The target is 2-deoxy-D-gluconate 3-dehydrogenase from Pseudomonadota, and the sequence used here may be only one domain of it: MILNSFKLDGKVAIVTGCDIGLGQGMALGLANAGCDIVAVNITEPVETKQKIEKLGRRFLDIRANLMRQKEIAGIIEQTVAAFGQIEILVNNTGITVNKSIIIIAND

The binder, an 86-residue minibinder, starts as: SDDEDEGLTIEEFKGGETYIIQADMKDLKKAKKSLIKQLKKVVKQFAPDASEEELLEESLEEAGEDNLEEVIILLIIMMIKIILNN

The predicted pose of the binder on its target:
Amino acid sequence: MILNSFKLDGKVAIVTGCDIGLGQGMALGLANAGCDIVAVNITEPVETKQKIEKLGRRFLDIRANLMRQKEIAGIIEQTVAAFGQIEILVNNTGITVNKSIIIIAND
Amino acid sequence: SDDEDEGLTIEEFKGGETYIIQADMKDLKKAKKSLIKQLKKVVKQFAPDASEEELLEESLEEAGEDNLEEVIILLIIMMIKIILNN
């Protein structure tokens, strides 16, 4: 019940590595809480897109190789261009050394 | 070379104040323990009037008993909700 009073309506979340697995679960959970989703993957996130759009949220598909730091700036630029804001970053790539890093920026 | 630096970094993520939630997804049981500890800190800092035990029980109830991935997701979502609404 307490969780229902904490909503994320109107927030924008970038979720990396969300075509399957835990990243997909994170993207769906954020969308269910009210977020619009910017999905960043090397491969097309077909299932994730379908599920998020079924929830009625916006979905921006960005294909990027996160092994390349220059492509990361493009993700931020595209997100700002489409949504005008970013509140949540879920860095959930499957290559990293041991950690998923979730960065939440307050405006 | 240095693979941990090739994901998204805080420098490219321009926001106001930033709060970082971290978990090692190679060991889901260890990640769950770490996230529960982080949840306690988030509640104390951002919603000190909330009962951390009730929030934790609510997340575990929604996830089902044996679904570690779902528990981890709900813990993270709950922390995000608390941080951004307080």

The site on the target includes an N-terminal stretch with Ile2, Leu3, Phe6 and Leu8, a helix face from Leu22 to Ala33, a strand from Ile88 to Asn91, and residues near the C-terminus such as Ile102.

Every structure and every effect on binding described here is computed, and none comes from a laboratory test. Each step edits the best binder so far, called the reference, and its edits are carried forward only if the result ranks higher.

Q: Does E17D reduce predicted binding to the target?

A: No, it holds. Binder Glu17, in the second strand, makes a backbone hydrogen bond with target Asn106, and the shorter aspartate keeps it. A bond between backbones plausibly depends little on side-chain length. The starting design remains the reference.

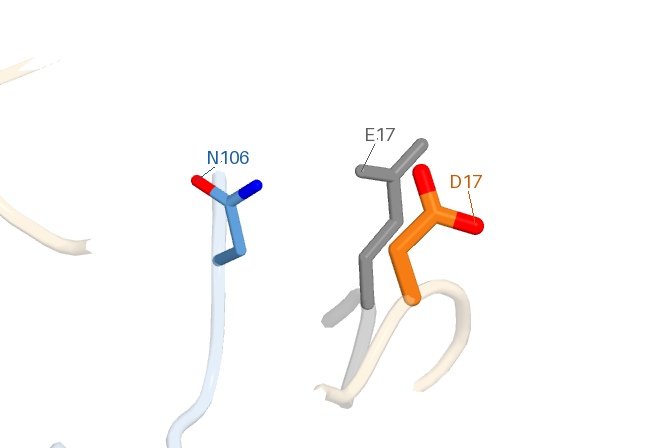
E17D beside target Asn106, with the old side chain in gray, the new one in orange and the target in blue. Throughout, dashed lines are the polar contacts of just the one model drawn; only those that persist from model to model count as bonds in the text.

Q: What verdict describes the predicted effect of K81I on binding?

A: None. Lys81, in the binder's third helix, lies against target Phe6 and Leu8, whereas isoleucine meets Lys7 and Leu8. Lysine's long carbon stem may already supply the nonpolar surface this patch needs, and it stays.

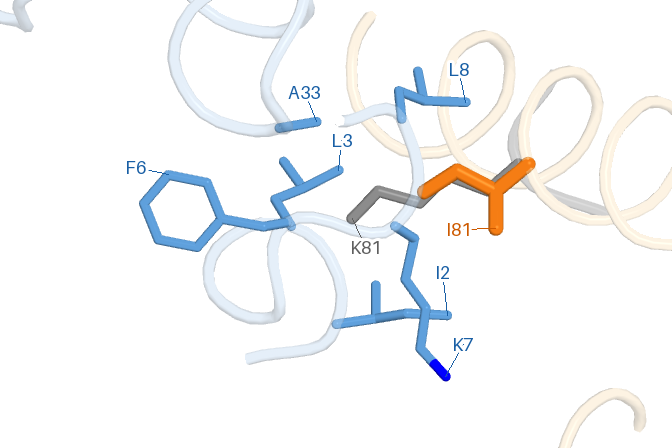
K81I among target Leu3, Phe6, Lys7 and Leu8.

Q: Is predicted binding preserved with G7I and A50L together?

A: Preserved and improved. Gly7, in the binder's first strand, only grazes the target, while isoleucine rests against target Ile101. In a binder loop, Ala50 has no lasting contact, while leucine reaches target Phe6. Both edits probably bury more hydrophobic surface, though their shares cannot be separated. Both enter the reference.

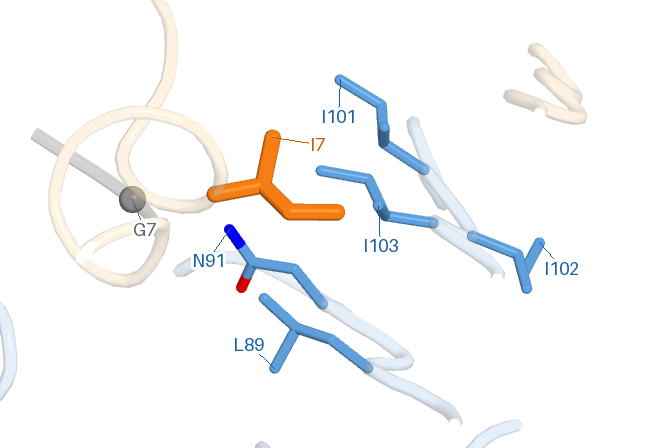
G7I near target Leu89, Asn91 and Ile101, with the old binder laid onto the new pose.

Q: Does E12I weaken binding in the model?

A: No, it strengthens it. The first-strand side chain hardly explains why: glutamate brushes target Ile76, and isoleucine brushes target Glu87. The whole pose shifts, however. Binder Thr9 gains a backbone hydrogen bond with target Asn91, and binder Leu8 and Ile10 settle against target Asn92 and Val90. Meanwhile, binder Glu17 and Tyr19 give up their backbone bonds to target Asn106 and Ile104.

Isoleucine is well suited to strands, and removing a negative charge near target Glu87 may also favor this pairing. E12I joins the reference.

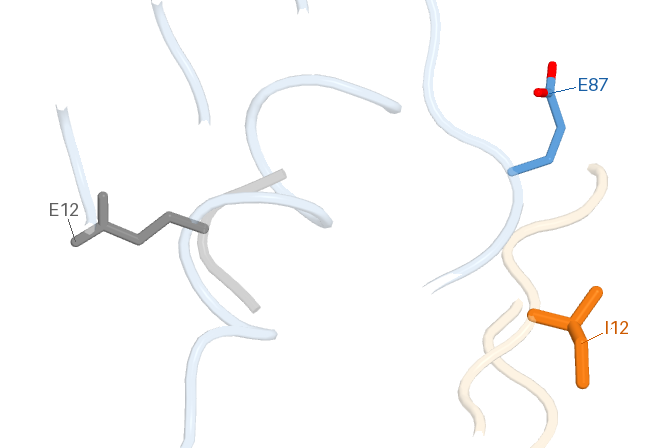
E12I beside target Glu87, with the old binder laid onto the new pose.

Q: What change in binding is expected from F13R with M25E?

A: None. Binder Phe13 contacts target Glu87, Leu89, Ile101 and Ile102. Arginine loses the hydrophobic partners, but keeps the backbone bond to Glu87 and adds a hydrogen bond to target Asn106. In a binder loop, Glu25 loosens the contact that methionine makes with target Leu22. Gains may offset losses, and neither edit is kept.

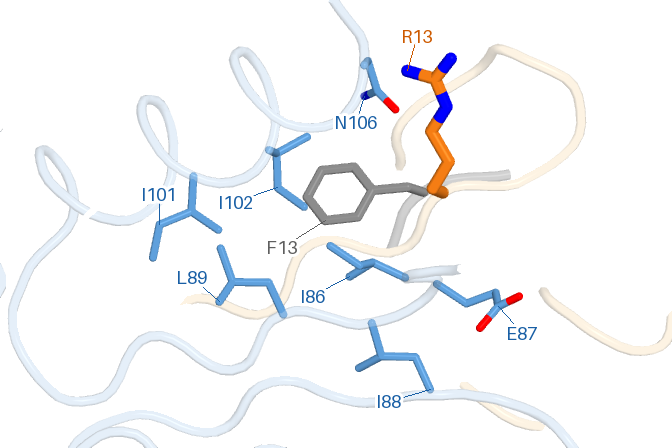
F13R among target Glu87, Leu89, Ile102 and Asn106.

Q: Is modelled binding preserved in the E69Q variant?

A: Yes, essentially preserved. Glutamate and glutamine both lean on target Leu22 from the binder's third helix, suggesting that the charge matters little here. The reference is unchanged.

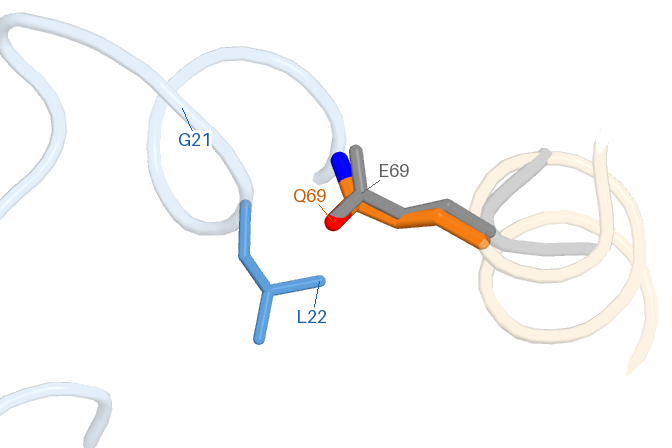
E69Q next to target Gly21 and Leu22.

Q: Do E4S and L8I reduce computed binding?

A: No, it holds. Binder loop position 4 skims target Gly94 either way. In the first strand, Leu8 touches target Leu22, Met26 and Asn92, while isoleucine touches Leu22 and Val90. This looks like an even trade of packing partners, and the pair is set aside.

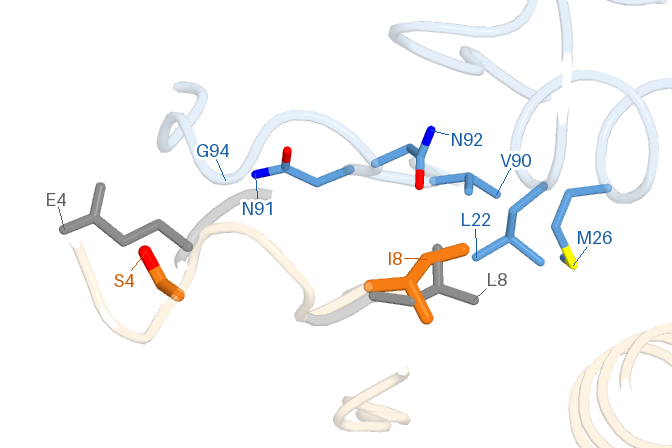
L8I and E4S with target Leu22, Met26, Val90 and Gly94.

Q: Which word sums up the predicted binding consequence of F13I with N86Q?

A: None. Binder Ile13 loses phenylalanine's contacts with target Leu89, Ile101 and Ile102, yet retains the backbone bond to Glu87. At the binder's C-terminus, glutamine meets target Phe6 as asparagine does. The ring at position 13 seems dispensable, although the reference keeps it.

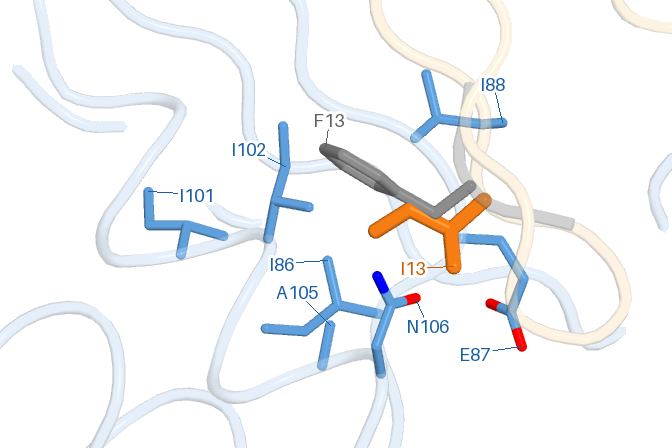
F13I near target Glu87, Ile101 and Ile102.

Q: Is binding expected to survive E4K and F13N?

A: Yes, essentially intact. Binder Lys4 loses the faint contact with target Gly94. Asn13 touches target Ile102 and keeps the backbone bond to Glu87, while binder Glu11 gains a hydrogen bond to target Ser100. Very different residues at position 13 share that backbone bond, which may be what counts. The reference stands.

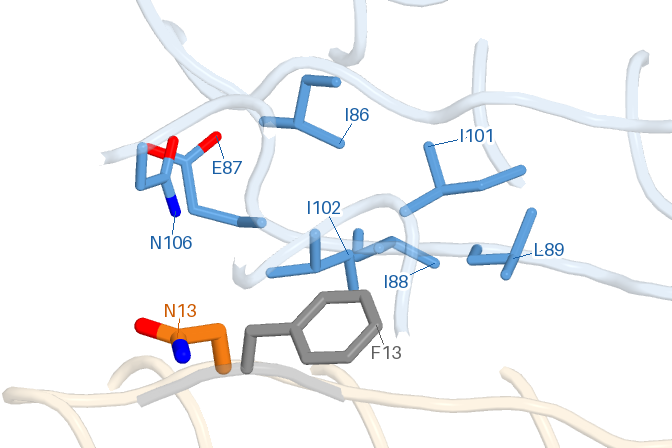
F13N among target Glu87, Leu89 and Ile102.

Q: Does K81S lower predicted binding?

A: No, it stays level. Even serine contacts target Phe6 and Leu8. Around that phenylalanine, binder Leu55 and Met78 come into contact as Leu50 and Asn85 withdraw, so the patch appears able to rearrange. Lys81 is retained.

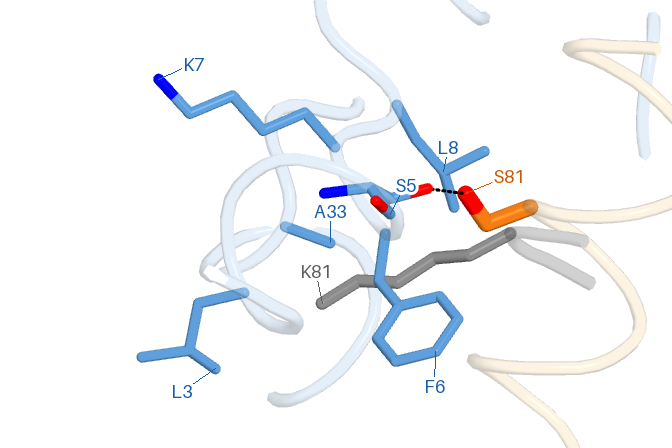
K81S facing target Leu3, Phe6 and Leu8.

Q: What is the modelled effect on binding of E11N with E54D?

A: None. Binder Asn11 stops packing against target Leu89 but preserves their backbone hydrogen bond, probably the more important link. In the binder's second helix, Glu54 has no stable partner, and aspartate only grazes target Ile2. Neither edit goes forward.

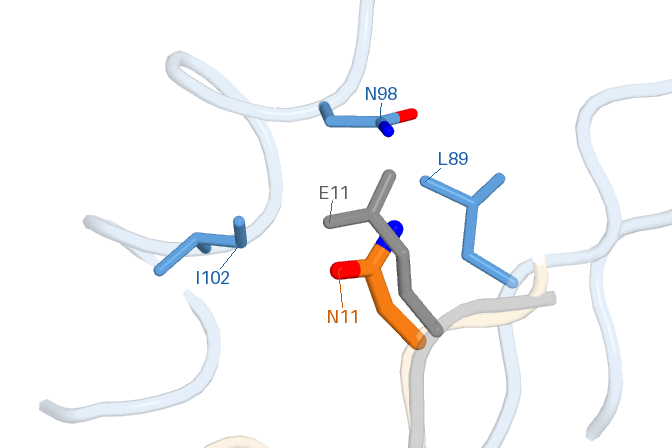
E11N with target Leu89, Asn98 and Ile102.

Q: Is predicted binding preserved in the I73W variant?

A: No, it is reduced. Ile73, in the binder's third helix, fits against target Leu22, Gly25 and Met26. Tryptophan touches these and reaches Gly29 too. Glycines leave a shallow hollow on a helix, and the large ring may be too bulky to sit well in this one. Wider contact need not mean a better fit, and Ile73 stays.

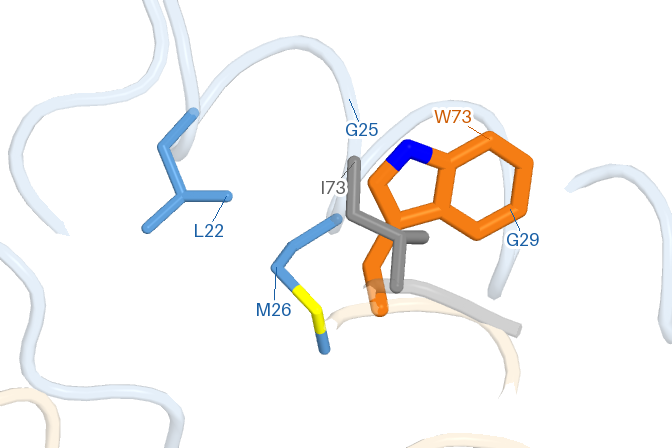
I73W against target Leu22, Gly25, Met26 and Gly29.

Q: Are E54L and S59I expected to reduce binding?

A: No, they are predicted to increase it. Neither original residue, both in the binder's second helix, holds a contact with the target. Ile59 now packs against target Leu3, while Leu54 merely brushes Ile2. Binder Glu62 also reaches target Leu3, and binder Met78 reaches Phe6. Fuller cover of the target's hydrophobic N-terminus is the likely reason, and both edits enter the reference.

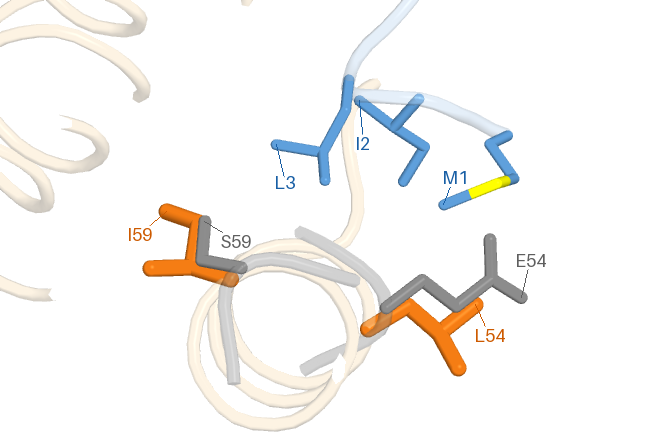
E54L and S59I beside target Met1, Ile2 and Leu3.

Q: What word describes the computed binding consequence of I12K with N86M?

A: Decline, and a large one. Binder Lys12 loses isoleucine's light touch on target Glu87, while Met86 makes fuller contact with target Phe6 than asparagine does. The pose shifts, breaking the backbone bond from binder Thr9 to target Asn91 and parting binder Leu8 and Ile10 from target Asn92 and Val90.

These are the very contacts that arrive with E12I, so suspicion falls on I12K, although it is not tested alone. Both edits are dropped.

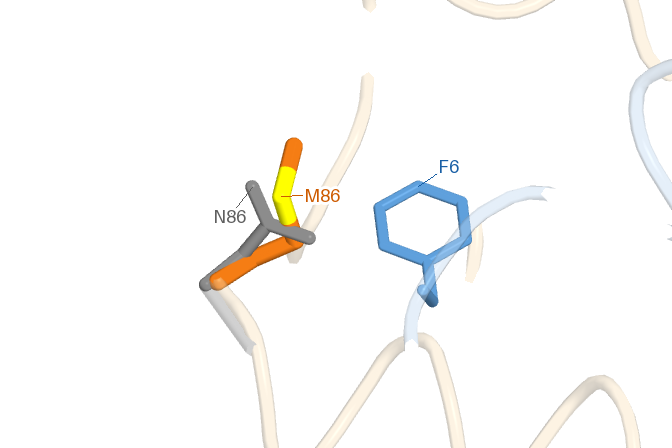
N86M next to target Phe6.

Q: Is modelled binding maintained with L8V and N85K?

A: Yes, essentially maintained. Binder Val8 still reaches target Asn92. Lys85, in the third helix, stays against target Phe6 but lacks asparagine's hydrogen bond to the backbone of target Lys7, so that bond appears optional. The reference remains as it is.

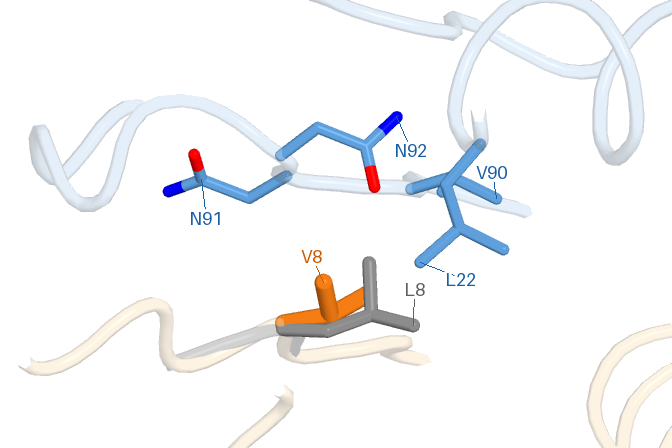
L8V near target Leu22, Val90 and Asn92.

Q: Do E11Q and L54E diminish predicted binding?

A: No, it holds. Binder Gln11 keeps both the backbone bond and the packing with target Leu89, and position 54 skims target Ile2 as before. Since restoring glutamate there costs nothing evident, S59I probably supplies most of the gain from its pairing with E54L. The reference keeps Glu11 and Leu54.

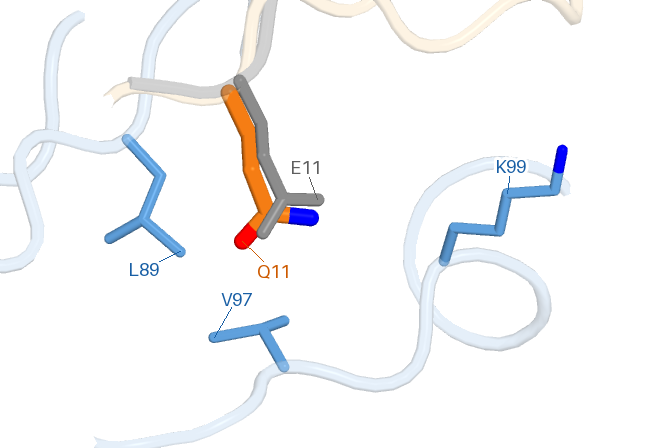
E11Q with target Leu89, Val97 and Lys99.

Q: What effect on binding is predicted for I73T with L84I?

A: None. Binder Thr73 keeps target Met26 but lets go of Leu22 and Gly25. Further along the third helix, Ile84 keeps target Leu8 and exchanges Ile88 for Lys11. New packing, such as binder Ile80 against target Leu30, may compensate. Neither edit is adopted.

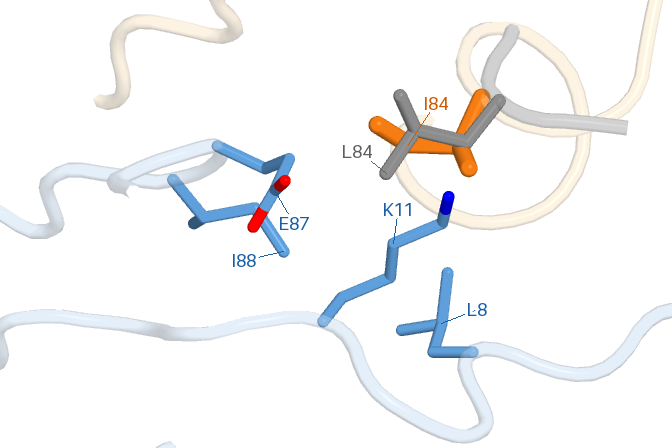
L84I among target Leu8, Lys11, Glu87 and Ile88.

Q: Is computed binding preserved with I73V and N86L?

A: Yes, much as before. Binder Val73 loses target Leu22 but still covers Gly25 and Met26, so smaller residues seem easier to accommodate here than tryptophan. Leu86 settles on target Phe6 as binder Ile82 leaves it, apparently an even exchange. The reference stands.

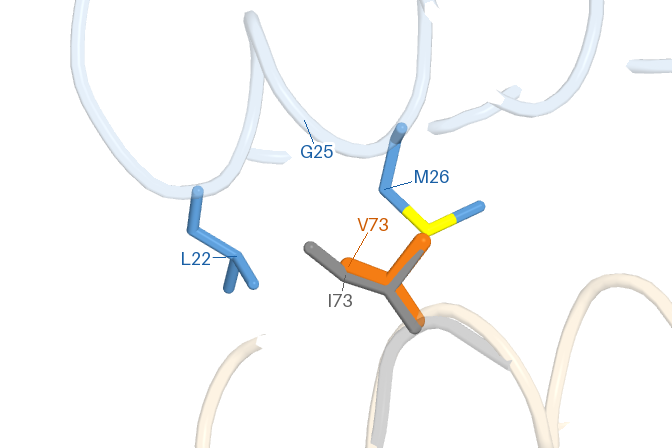
I73V against target Leu22, Gly25 and Met26.

Q: Do E11Q and I76G reduce binding in the model?

A: No, it holds. Binder Gln11 keeps its links to target Leu89 and adds contact with Ile102. Glycine removes the third-helix side chain that rests on target Met26, but binder Ile77 takes up that contact, which may cushion the loss. The edits are not kept.

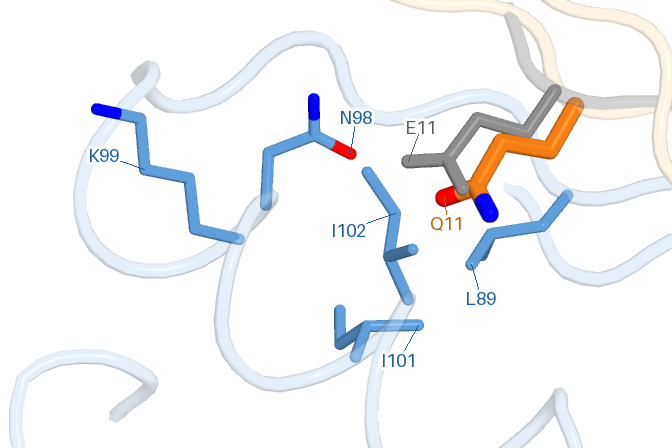
E11Q near target Leu89, Ile101 and Ile102.

The best design overall carries G7I, E12I, A50L, E54L and S59I. It ranks far above the start in predicted binding, and its interface is modelled with confidence.

Its sequence is: SDDEDEILTIEIFKGGETYIIQADMKDLKKAKKSLIKQLKKVVKQFAPDLSEELLLEEILEEAGEDNLEEVIILLIIMMIKIILNN

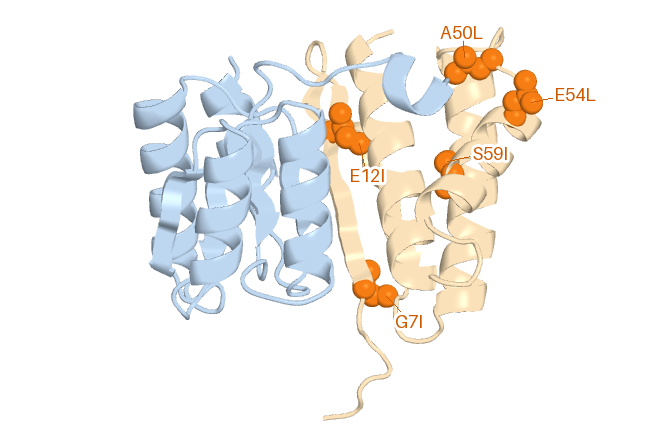
The final complex, with the target in pale blue, the binder in pale orange and the side chains that differ from the start as orange spheres.

The predictions favor a binder whose first strand pairs with the target, through backbone bonds from Thr9, Glu11 and Phe13 to target Asn91, Leu89 and Glu87. Binder position 11 accepts other polar side chains and position 13 accepts a wide range. Position 12 does best with isoleucine among the residues tried, despite scarcely touching the target.

They also favor hydrophobic cover for target Ile2, Leu3 and Phe6, with aliphatic side chains at binder positions 50 and 59 alongside Leu55, Met78 and Ile82. The binder's third helix lays Ile73, Ile76 and Ile77 on the target helix, and Ile80 and Leu84 on target Leu8 and Ile88. Position 73 suits a modest, branched side chain such as isoleucine, valine or threonine.

What the predictions advise against is a bulky ring at binder position 73 and, probably, a charged residue at position 12, where both glutamate and lysine go with poses that lack the pairing of binder Thr9 with target Asn91.